# Shaping a nanobody against Mediator subunit 18

The starting design was a 126-residue nanobody that sat across a group of strands on its target, subunit 18 of the Mediator of RNA polymerase II transcription from Tylenchoidea. All structures and binding outcomes described here were computed, not measured.

Target: MENISSSQLPQSIYGSTTTTKETTTKLPSSQYQSTECILYGSITNLEKGQFIERLKGLCDPGGPVAFFEHNMVFKLKTGTDSPVQVQMRRRFKTDNLHWHCRYIAIPETAVKDVIVRKVIDSLIYSNDMMSFVKSLGLRMEYEYIANGFLFTKRDIRVIMYQVMCSDTIGNYNKLKQFGESFLVEASILVPDGQPYDGAIKNLKEFADQLLPICKLEYLDYINK

Starting nanobody: QVQLVESGGGLVQPGGSLRLSCAASGSIFGLKRMGWYRQAPGKQRELVAHIDHLDVPDYADSVKGRFTISRDNAKNTVYLQMNSLKPEDTAVYYCNEQEERWADDPDPNGKRSTSWGQGTQVTVSS

Computed backbone of the complex, before any changes:
Amino acid sequence: MENISSSQLPQSIYGSTTTTKETTTKLPSSQYQSTECILYGSITNLEKGQFIERLKGLCDPGGPVAFFEHNMVFKLKTGTDSPVQVQMRRRFKTDNLHWHCRYIAIPETAVKDVIVRKVIDSLIYSNDMMSFVKSLGLRMEYEYIANGFLFTKRDIRVIMYQVMCSDTIGNYNKLKQFGESFLVEASILVPDGQPYDGAIKNLKEFADQLLPICKLEYLDYINK
Amino acid sequence: QVQLVESGGGLVQPGGSLRLSCAASGSIFGLKRMGWYRQAPGKQRELVAHIDHLDVPDYADSVKGRFTISRDNAKNTVYLQMNSLKPEDTAVYYCNEQEERWADDPDPNGKRSTSWGQGTQVTVSS
């Protein structure tokens, strides 16, 4: 079990661990607080090959890497309808019991060019994640399967992915692409307590290099 | 373990066309990169084309514009359309299935699962 990135991965401190005979959930020994700077965009299916070639030319060598992940988005009721989100992600159709959990805070309102928000990342080990999240009072808002590529350029993460859906809730044997586009996210995580003005500048400069194929902007395109 | 069976090879004159098929015994949907390699007598096996899990193809320079790779995930089949064939295309063509590099791979330099077919002979001669 490896760290996903040096700026984002929880350190594993599990001592003695083990049996799988029963439902277990192991809380993380550490959490990572960061400020996420993020932009969103989309491209059509026709543009995907050209876009991948552009990203290969712009991004660090050794990528891209693939992902095919189950994403579940939960709403944390705050009594005032604040849009605080909890996202759980895991490889699709795997026996892997590790889930990436991200708390996503309300974006900063003073910054208009780039979405800036606090995030708290942790790795949760569970063989029954749905029971665990229900016990926390979380309610699923939506779920989707993301099939895509991850690119990196220094501290910039870029993902492009298609959203895959099933006609039948809970039946993941026949997946179809939702719509005719790929969603694009470009982001930088800044360690908690550090200034993020440079990250915003770098992200905007990177976004300009994707034009005209993909326009990254201050909008979240995931609306399910 | 996925089994791959190629078909469609044969003897053809220069300038001709062939379509190779590769039938898989299991699903090729998901994090699977499919590809065609070839090996001419006395030479090392070389990549001809691959198609990633997002259906984006990539081609060796020697075949660009002449060959087209595609796949049908519902039929678990990969195709290689070969047009404008030349004598230097003569080789045994192998279908390959390879796990994509995965974003959360704990050993990114480690081995990825791969499967090979038995090969099909393509001979281009006048």
């Amino acid at each position: 079990m490896e760290n996903i990135s040096s700026s984002q991965l929880p350190q594993s401190i599990y001592g003695s661990t083990t049996t799988t005979k029963e439902t277990t959930t192991k809380l993380p020994s550490s959490q990572y607080q960061s400020t996420e700077c993020i932009l969103y965009g989309s491209i059509t299916n026709l543009e995907k090959g050209q876009f991948i070639e552009r990203l290969k030319g712009l991004c660090d060598p050794g990528g891209p890497v693939a992902f095919f992940e189950h994403n579940m988005v939960f709403k944390l009721k705050t009594g005032t309808d604040s849009p605080v989100q909890v996202q759980m992600r895991r490889r699709f159709k795997t026996d892997n019991l590790h889930w990436h959990c991200r708390y996503i805070a309300i974006p900063e309102t003073a910054v208009k060019d780039v979405i800036v928000r606090k995030v708290i990342d942790s790795l949760i080990y569970s063989n029954d994640m749905m029971s665990f999240v229900k016990s926390l009072g979380l309610r699923m808002e939506y779920e989707y399967i993301a099939n895509g590529f991850l690119f990196t350029k220094r501290d910039i993460r870029v993902i492009m992915y298609q959203v895959m859906c099933s006609d039948t809730i809970g039946n993941y044997n026949k997946l179809k692409q939702f719509g005719e586009s790929f969603l694009v996210e470009a982001s930088i995580l800044v360690p908690d307590g550090q200034p993020y003005d440079g990250a915003i500048k770098n992200l905007k400069e990177f976004a300009d290099q994707l034009l005209p194929i993909c326009k990254l902007e201050y909008l979240d395109y995931i609306n399910k | 373990q996925v089994q791959l069976v190629e078909s469609g090879g044969g003897l053809v004159q220069p300038g001709g066309s062939l379509r190779l098929s590769c039938a898989a015994s299991g699903s090729i949907f998901g994090l699977k990169r499919m590809g065609w390699y070839r090996q001419a007598p006395g030479k090392q096996r070389e990549l001809v084309a691959h198609i990633d899990h997002l259906d984006v193809p990539d081609y060796a320079d020697s075949v660009k514009g002449r060959f087209t790779i595609s796949r049908d995930n519902a039929k678990n089949t990969v195709y290689l359309q070969m047009n404008s064939l030349k004598p230097e295309d003569t080789a045994v063509y192998y279908c390959n299935e390879q796990e994509e590099r995965w974003a959360d791979d704990p050993d990114p330099n480690g081995k990825r699962s791969t499967s090979w077919g038995q090969g099909t002979q393509v001979t281009v001669s006048s």

Numbering is sequential along each chain and follows no antibody scheme. In the binder's first recognition loop, CDR1, F29 and L31 lay against target F68. In CDR2, D52, H53 and L54 gathered around target F149. In CDR3, R101 and A103 formed backbone hydrogen bonds with target A66.

Each candidate was made from the running best, initially this design, and its mutations were dropped unless noted as kept.

## 1. V56T, D104I and D105W

Binder V56 rested on target helix residues K48 and I52. In CDR3, D104 sat near the like charge of target E69, while D105 had no regular partner.

Predicted binding went down sharply, and the candidate could not be placed reliably. Removing a possible repulsion was evidently not enough, and the loss could not be assigned to one mutation.

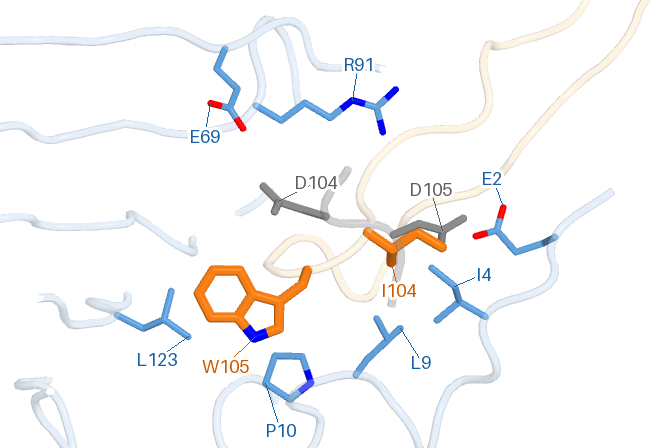
Binder D104I and D105W near target E69, R91 and L123, with old side chains gray, new ones orange and target residues blue. These views use one predicted model apiece and draw its polar contacts as dashes; only those that persist from model to model count as bonds in the text.

## 2. I28D, L31M and W102E

Binder I28 had no lasting contact, L31 touched target A66, F67 and F68, and W102 lay against target F67, F68 and R91.

The candidate's computed affinity came out ahead, and it became the running best with all three mutations kept. E102 retained target F68 and formed a salt bridge with R91, M31 met target F68 and F92, and D28 grazed target K93. Binder H53 and A103 gained target F68 and L150, respectively, although F29 left target F68 and H53 lost a hydrogen bond to target N147. Pairing a carboxylate with arginine plausibly helped, but that change was not tested alone.

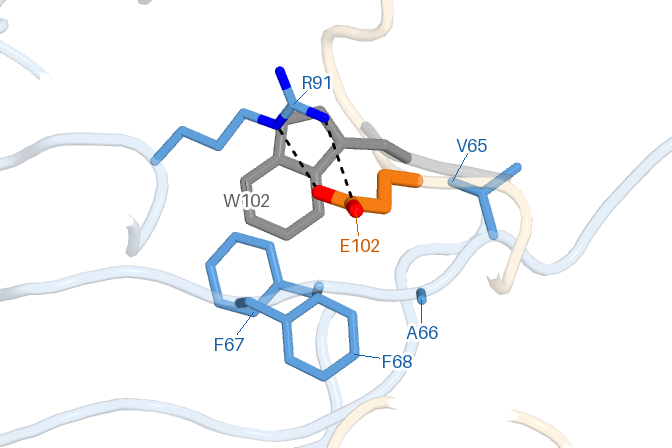
Binder W102E beside target F67, F68 and R91.

## 3. M31L, D55S and E102I

Binder M31 contacted target F68 and F92, D55 brushed target K48, and E102 touched target F68 while pairing with R91.

With these mutations in place, the target was predicted to be engaged far worse than by the running best. L31 and S55 kept the same neighbors. I102 still reached target F68 and R91, but its uncharged side chain could not form the salt bridge, a likely contributor to the decline.

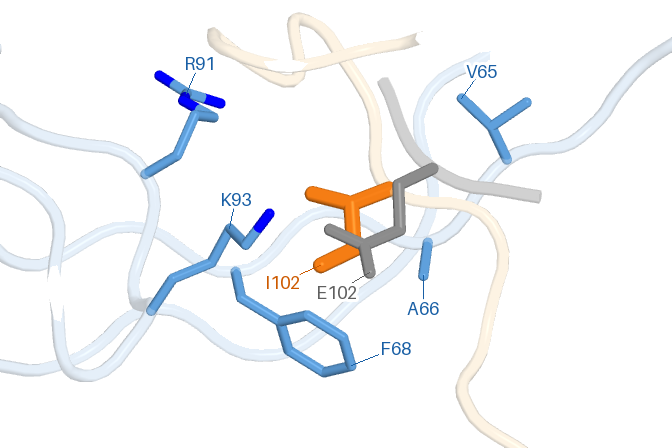
Binder E102I with target A66, F68 and R91.

## 4. H53V and D104Y

Binder H53 nestled among target A66, F68 and F149 and hydrogen-bonded to the backbone of G148. Binder D104 now had no consistent contact.

This pair hurt modelled binding badly. V53 kept both target phenylalanines but lost A66 and the G148 bond, while Y104 gained a hydrogen bond to target E69. Binder L54 traded target N147 for M160, and A103 lost target L150. Valine is short and lacks a polar group, so it probably could not replace histidine's combination of packing and hydrogen bonding.

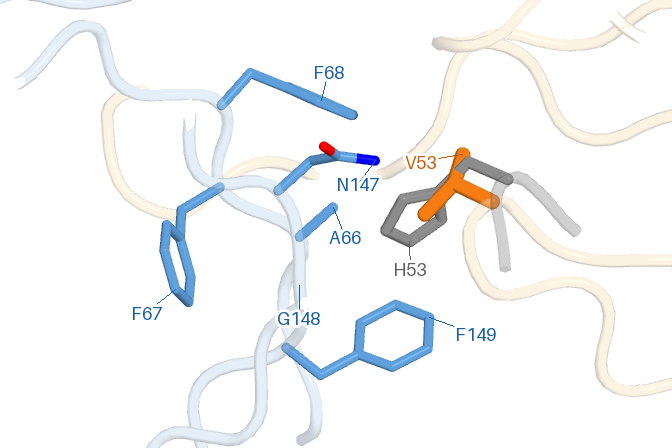
Binder H53V among target A66, F68, G148 and F149.

## 5. L54E, E102N and D104N

Binder L54 fitted against target N147, G148, F149 and F182, with a backbone hydrogen bond to K48. E102 engaged target F68 and R91, and D104 was free.

The computed verdict was much weaker binding, with no dependable placement. Putting a charge against aromatic rings and neutralizing the partner of target R91 could both have been costly.

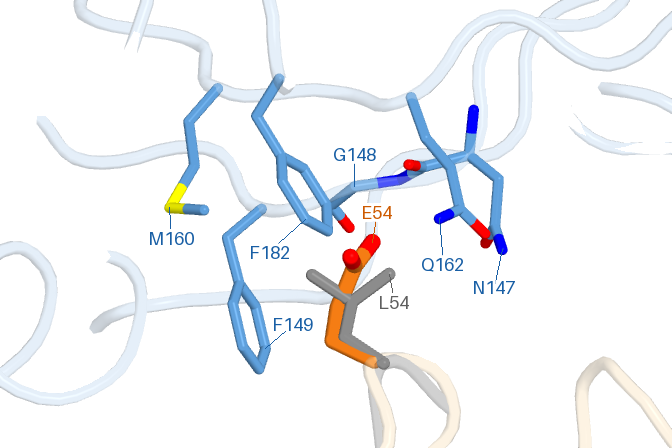
Binder L54E, overlaid on the earlier design's pose, near target N147, F149 and F182.

## 6. D55N, E100Q and R101P

Binder D55 skimmed target K48, and E100 touched target A66. R101 lay along target V65 and hydrogen-bonded to the backbones of G62 and A66.

Engagement with the target was predicted to fade greatly, and the complex's arrangement was uncertain. Proline lacks a backbone NH and restricts loop shape, so it may have disrupted pairing with target A66, though two negative charges were also removed.

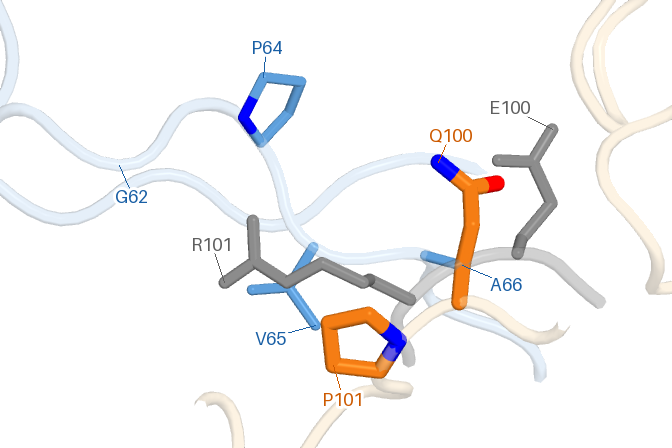
Binder R101P and E100Q alongside target G62, P64, V65 and A66.

## 7. D52N and V56P

In CDR2, binder D52 leaned on target F149, and V56 on target K48.

Expected binding dropped steeply, and no trustworthy pose emerged. Proline might have distorted the loop, or the aspartate's charge might have mattered, but no contacts were available to decide.

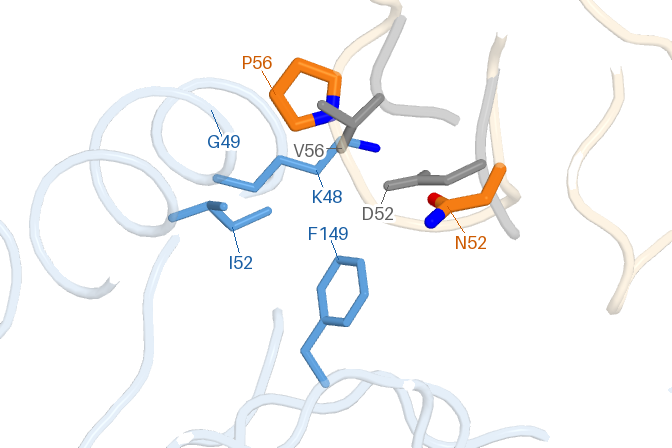
Binder V56P and D52N, overlaid on the earlier design's pose, near target K48, I52 and F149.

## 8. G30I and A103M

Binder G30 had no stable contact. A103 touched target L150 and shared a backbone hydrogen bond with target A66.

Set against the running best, this candidate came out ahead in predicted affinity, and both mutations were kept. M103 lay against target V65 and L150, although its backbone bond to A66 was no longer seen. I30 lightly touched target N147 and L175. Binder D28 and M31 settled against target K93, with D28 forming a salt bridge, and E100 reached target F68. Methionine's longer side chain may have covered the hydrophobic patch more fully, but either mutation could have driven the gain.

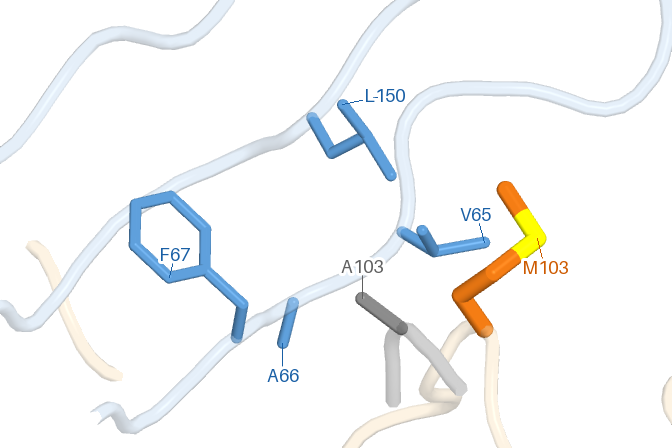
Binder A103M beside target V65, A66 and L150.

## 9. R101K and E102D

Binder R101 now hydrogen-bonded to the backbones of target G62, P64 and A66 and rested on V65. E102 touched target A66 and F68 and bridged to R91.

With both charges preserved, the modelled nanobody engaged the target less well than the running best did. D102 kept the salt bridge, but K101 lost the bond to target P64, and D28 lost its packing against target K93. Binder M103 gained a backbone bond to target A66, and D104 reached target R91. Lysine offers less hydrogen-bonding reach than arginine's broad guanidinium group, which may explain part of the loss.

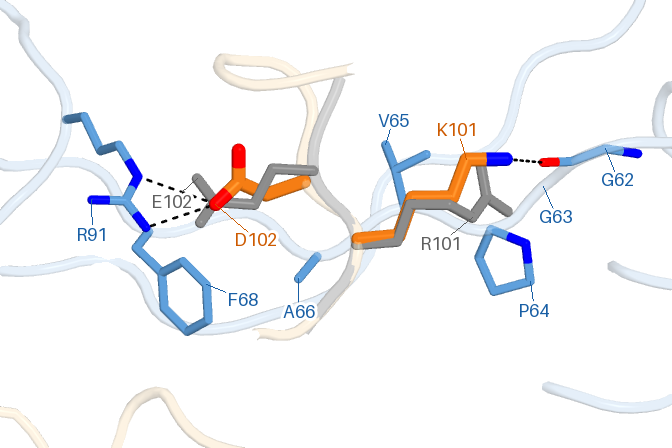
Binder E102D and R101K with target G62, P64, F68 and R91.

## 10. D52W, L54V and R101W

Binder D52 and L54 shared target F149, with L54 also reaching N147, G148, Q162 and F182. R101 held the target backbone at G62, P64 and A66.

Together, these mutations severely hurt predicted binding and left the binding mode unresolved. Bulky tryptophans may have crowded the interface, while the shorter valine may have underfilled leucine's site.

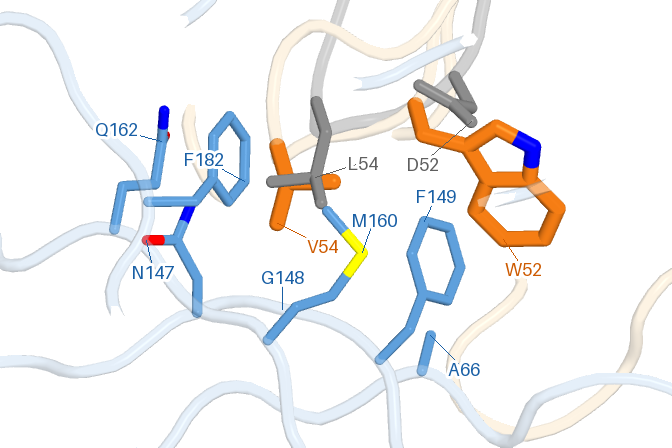
Binder L54V and D52W near target F149, Q162 and F182.

## 11. L54F, E100T and R101K

Binder L54 occupied the patch around target F149 and F182, E100 touched target A66 and F68, and R101 ran along target V65 and the neighboring backbone.

The predicted verdict was far poorer binding, without a reliable pose. Phenylalanine is hydrophobic like leucine, but its rigid ring may not have fitted. The CDR3 mutations could equally have contributed.

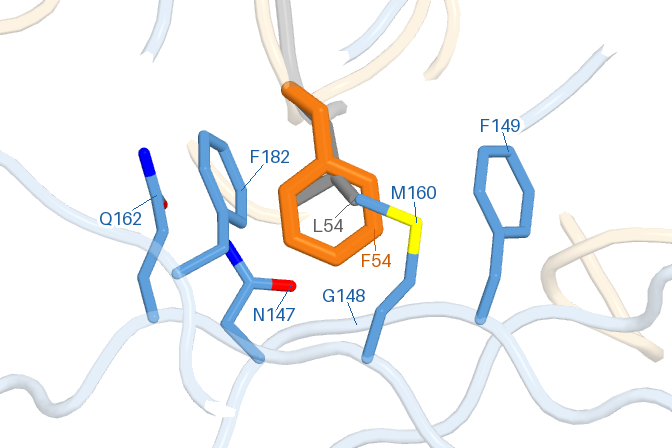
Binder L54F, overlaid on the earlier design's pose, with target F149, M160 and F182.

## 12. I30Y, M31L and K32Y

In CDR1, I30 just reached target N147 and L175, M31 contacted target F68, F92 and K93, and K32 had no persistent partner.

Computed engagement faded markedly. Y30 rested against target L175, Y32 found no steady contact, and M103 gained a backbone bond to target A66. However, L31 lost target F92, and D28 lost its packing against target K93. Branched leucine may suit this site less than flexible methionine, though these modest contact changes did not clearly explain so large a loss.

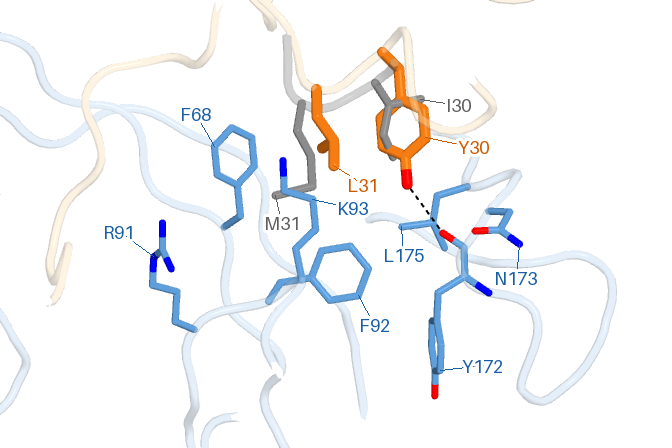
Binder M31L and I30Y among target F68, F92, K93 and L175.

## 13. D28I, M31S and H53R

Binder D28 paired with target K93, and M31 lay against target F68, F92 and K93. H53 contacted target A66, F68 and F149 and bonded to G148.

Binding fell far in the prediction, and the nanobody had no well-defined position. Losing a charge pair, shrinking a hydrophobic side chain and forcing arginine into histidine's space were all plausible causes.

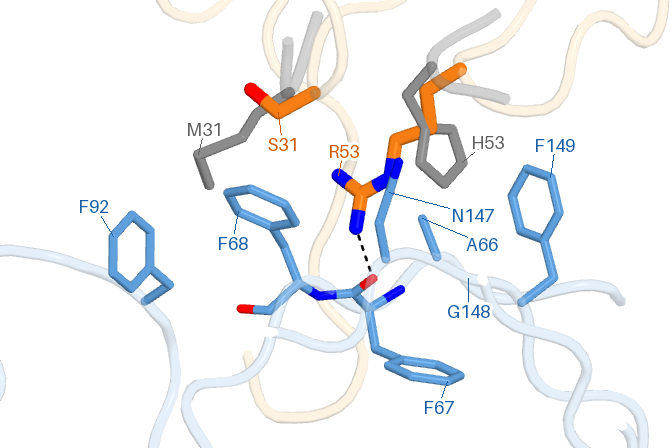
Binder H53R and M31S near target F68, F92, G148 and F149.

## 14. D52W, L54T and D55E

Binder D52 touched target F149, L54 filled the adjoining patch and made a backbone bond to target K48, and D55 only glanced against that lysine.

Modelled affinity came out far behind the running best, and the pose shifted. W52 and E55 kept their predecessors' partners, but T54 lost target G148, Q162 and the K48 bond. Binder H53 and E100 left target F68, and D28 no longer lay against target K93. A smaller, more polar residue near a new bulky one may have reseated CDR2 and moved the other loops.

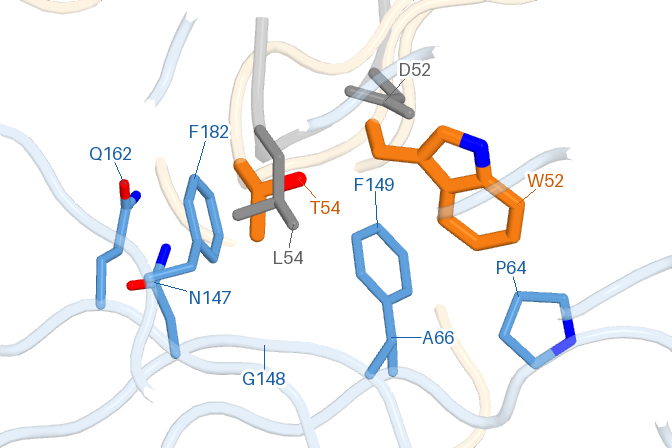
Binder L54T and D52W with target G148, F149, Q162 and F182.

## 15. D28W, R101Y and E102P

Binder D28 and E102 formed salt bridges with target K93 and R91, respectively, while R101 bonded to the target backbone.

With these mutations, the target was expected to be engaged much more weakly, and no credible placement was found. The likely costs were the removal of both salt bridges and arginine's hydrogen-bond donors, along with proline's constraint on CDR3.

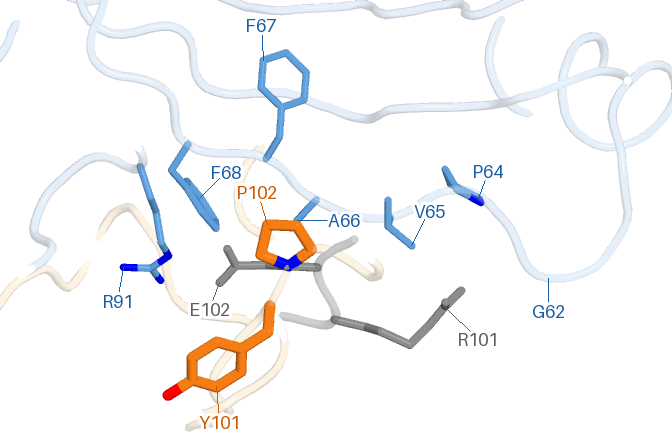
Binder R101Y and E102P, overlaid on the earlier design's pose, beside target G62, A66, F68 and R91.

## What this target wants from a binder

The overall best was candidate 8, carrying I28D, G30I, L31M, W102E and A103M. It was predicted to bind far better than the start, with moderate confidence in its modelled interface.

Final nanobody: QVQLVESGGGLVQPGGSLRLSCAASGSDFIMKRMGWYRQAPGKQRELVAHIDHLDVPDYADSVKGRFTISRDNAKNTVYLQMNSLKPEDTAVYYCNEQEEREMDDPDPNGKRSTSWGQGTQVTVSS

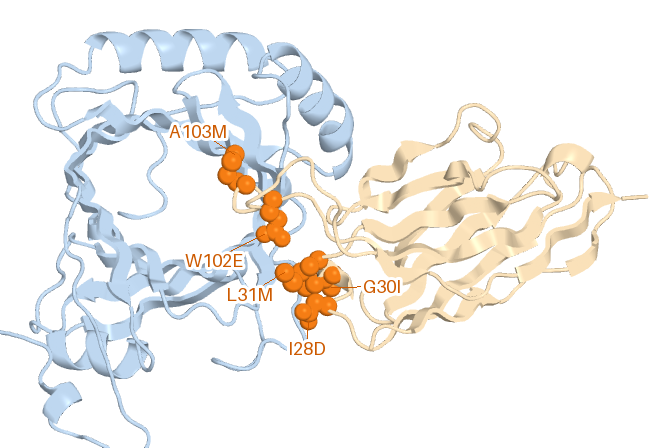
The whole final complex, with the target pale blue, the binder pale orange and side chains that differ from the start as orange spheres.

The predictions favored hydrophobic contacts flanked by complementary charges. On the binder, that meant methionine at 31 against target F68 and F92, leucine at 54 against target F149 and F182, and methionine at 103 over target V65 and L150. Acidic D28 and E102 matched target K93 and R91, while H53 and R101 combined packing with hydrogen bonds to the target backbone.

The predictions disfavored candidates that removed those acidic groups, replaced binder H53, L54 or R101, put tryptophan at 52, or introduced proline at 56, 101 or 102. Because mutations always came in groups, each preference for a single position remains an inference.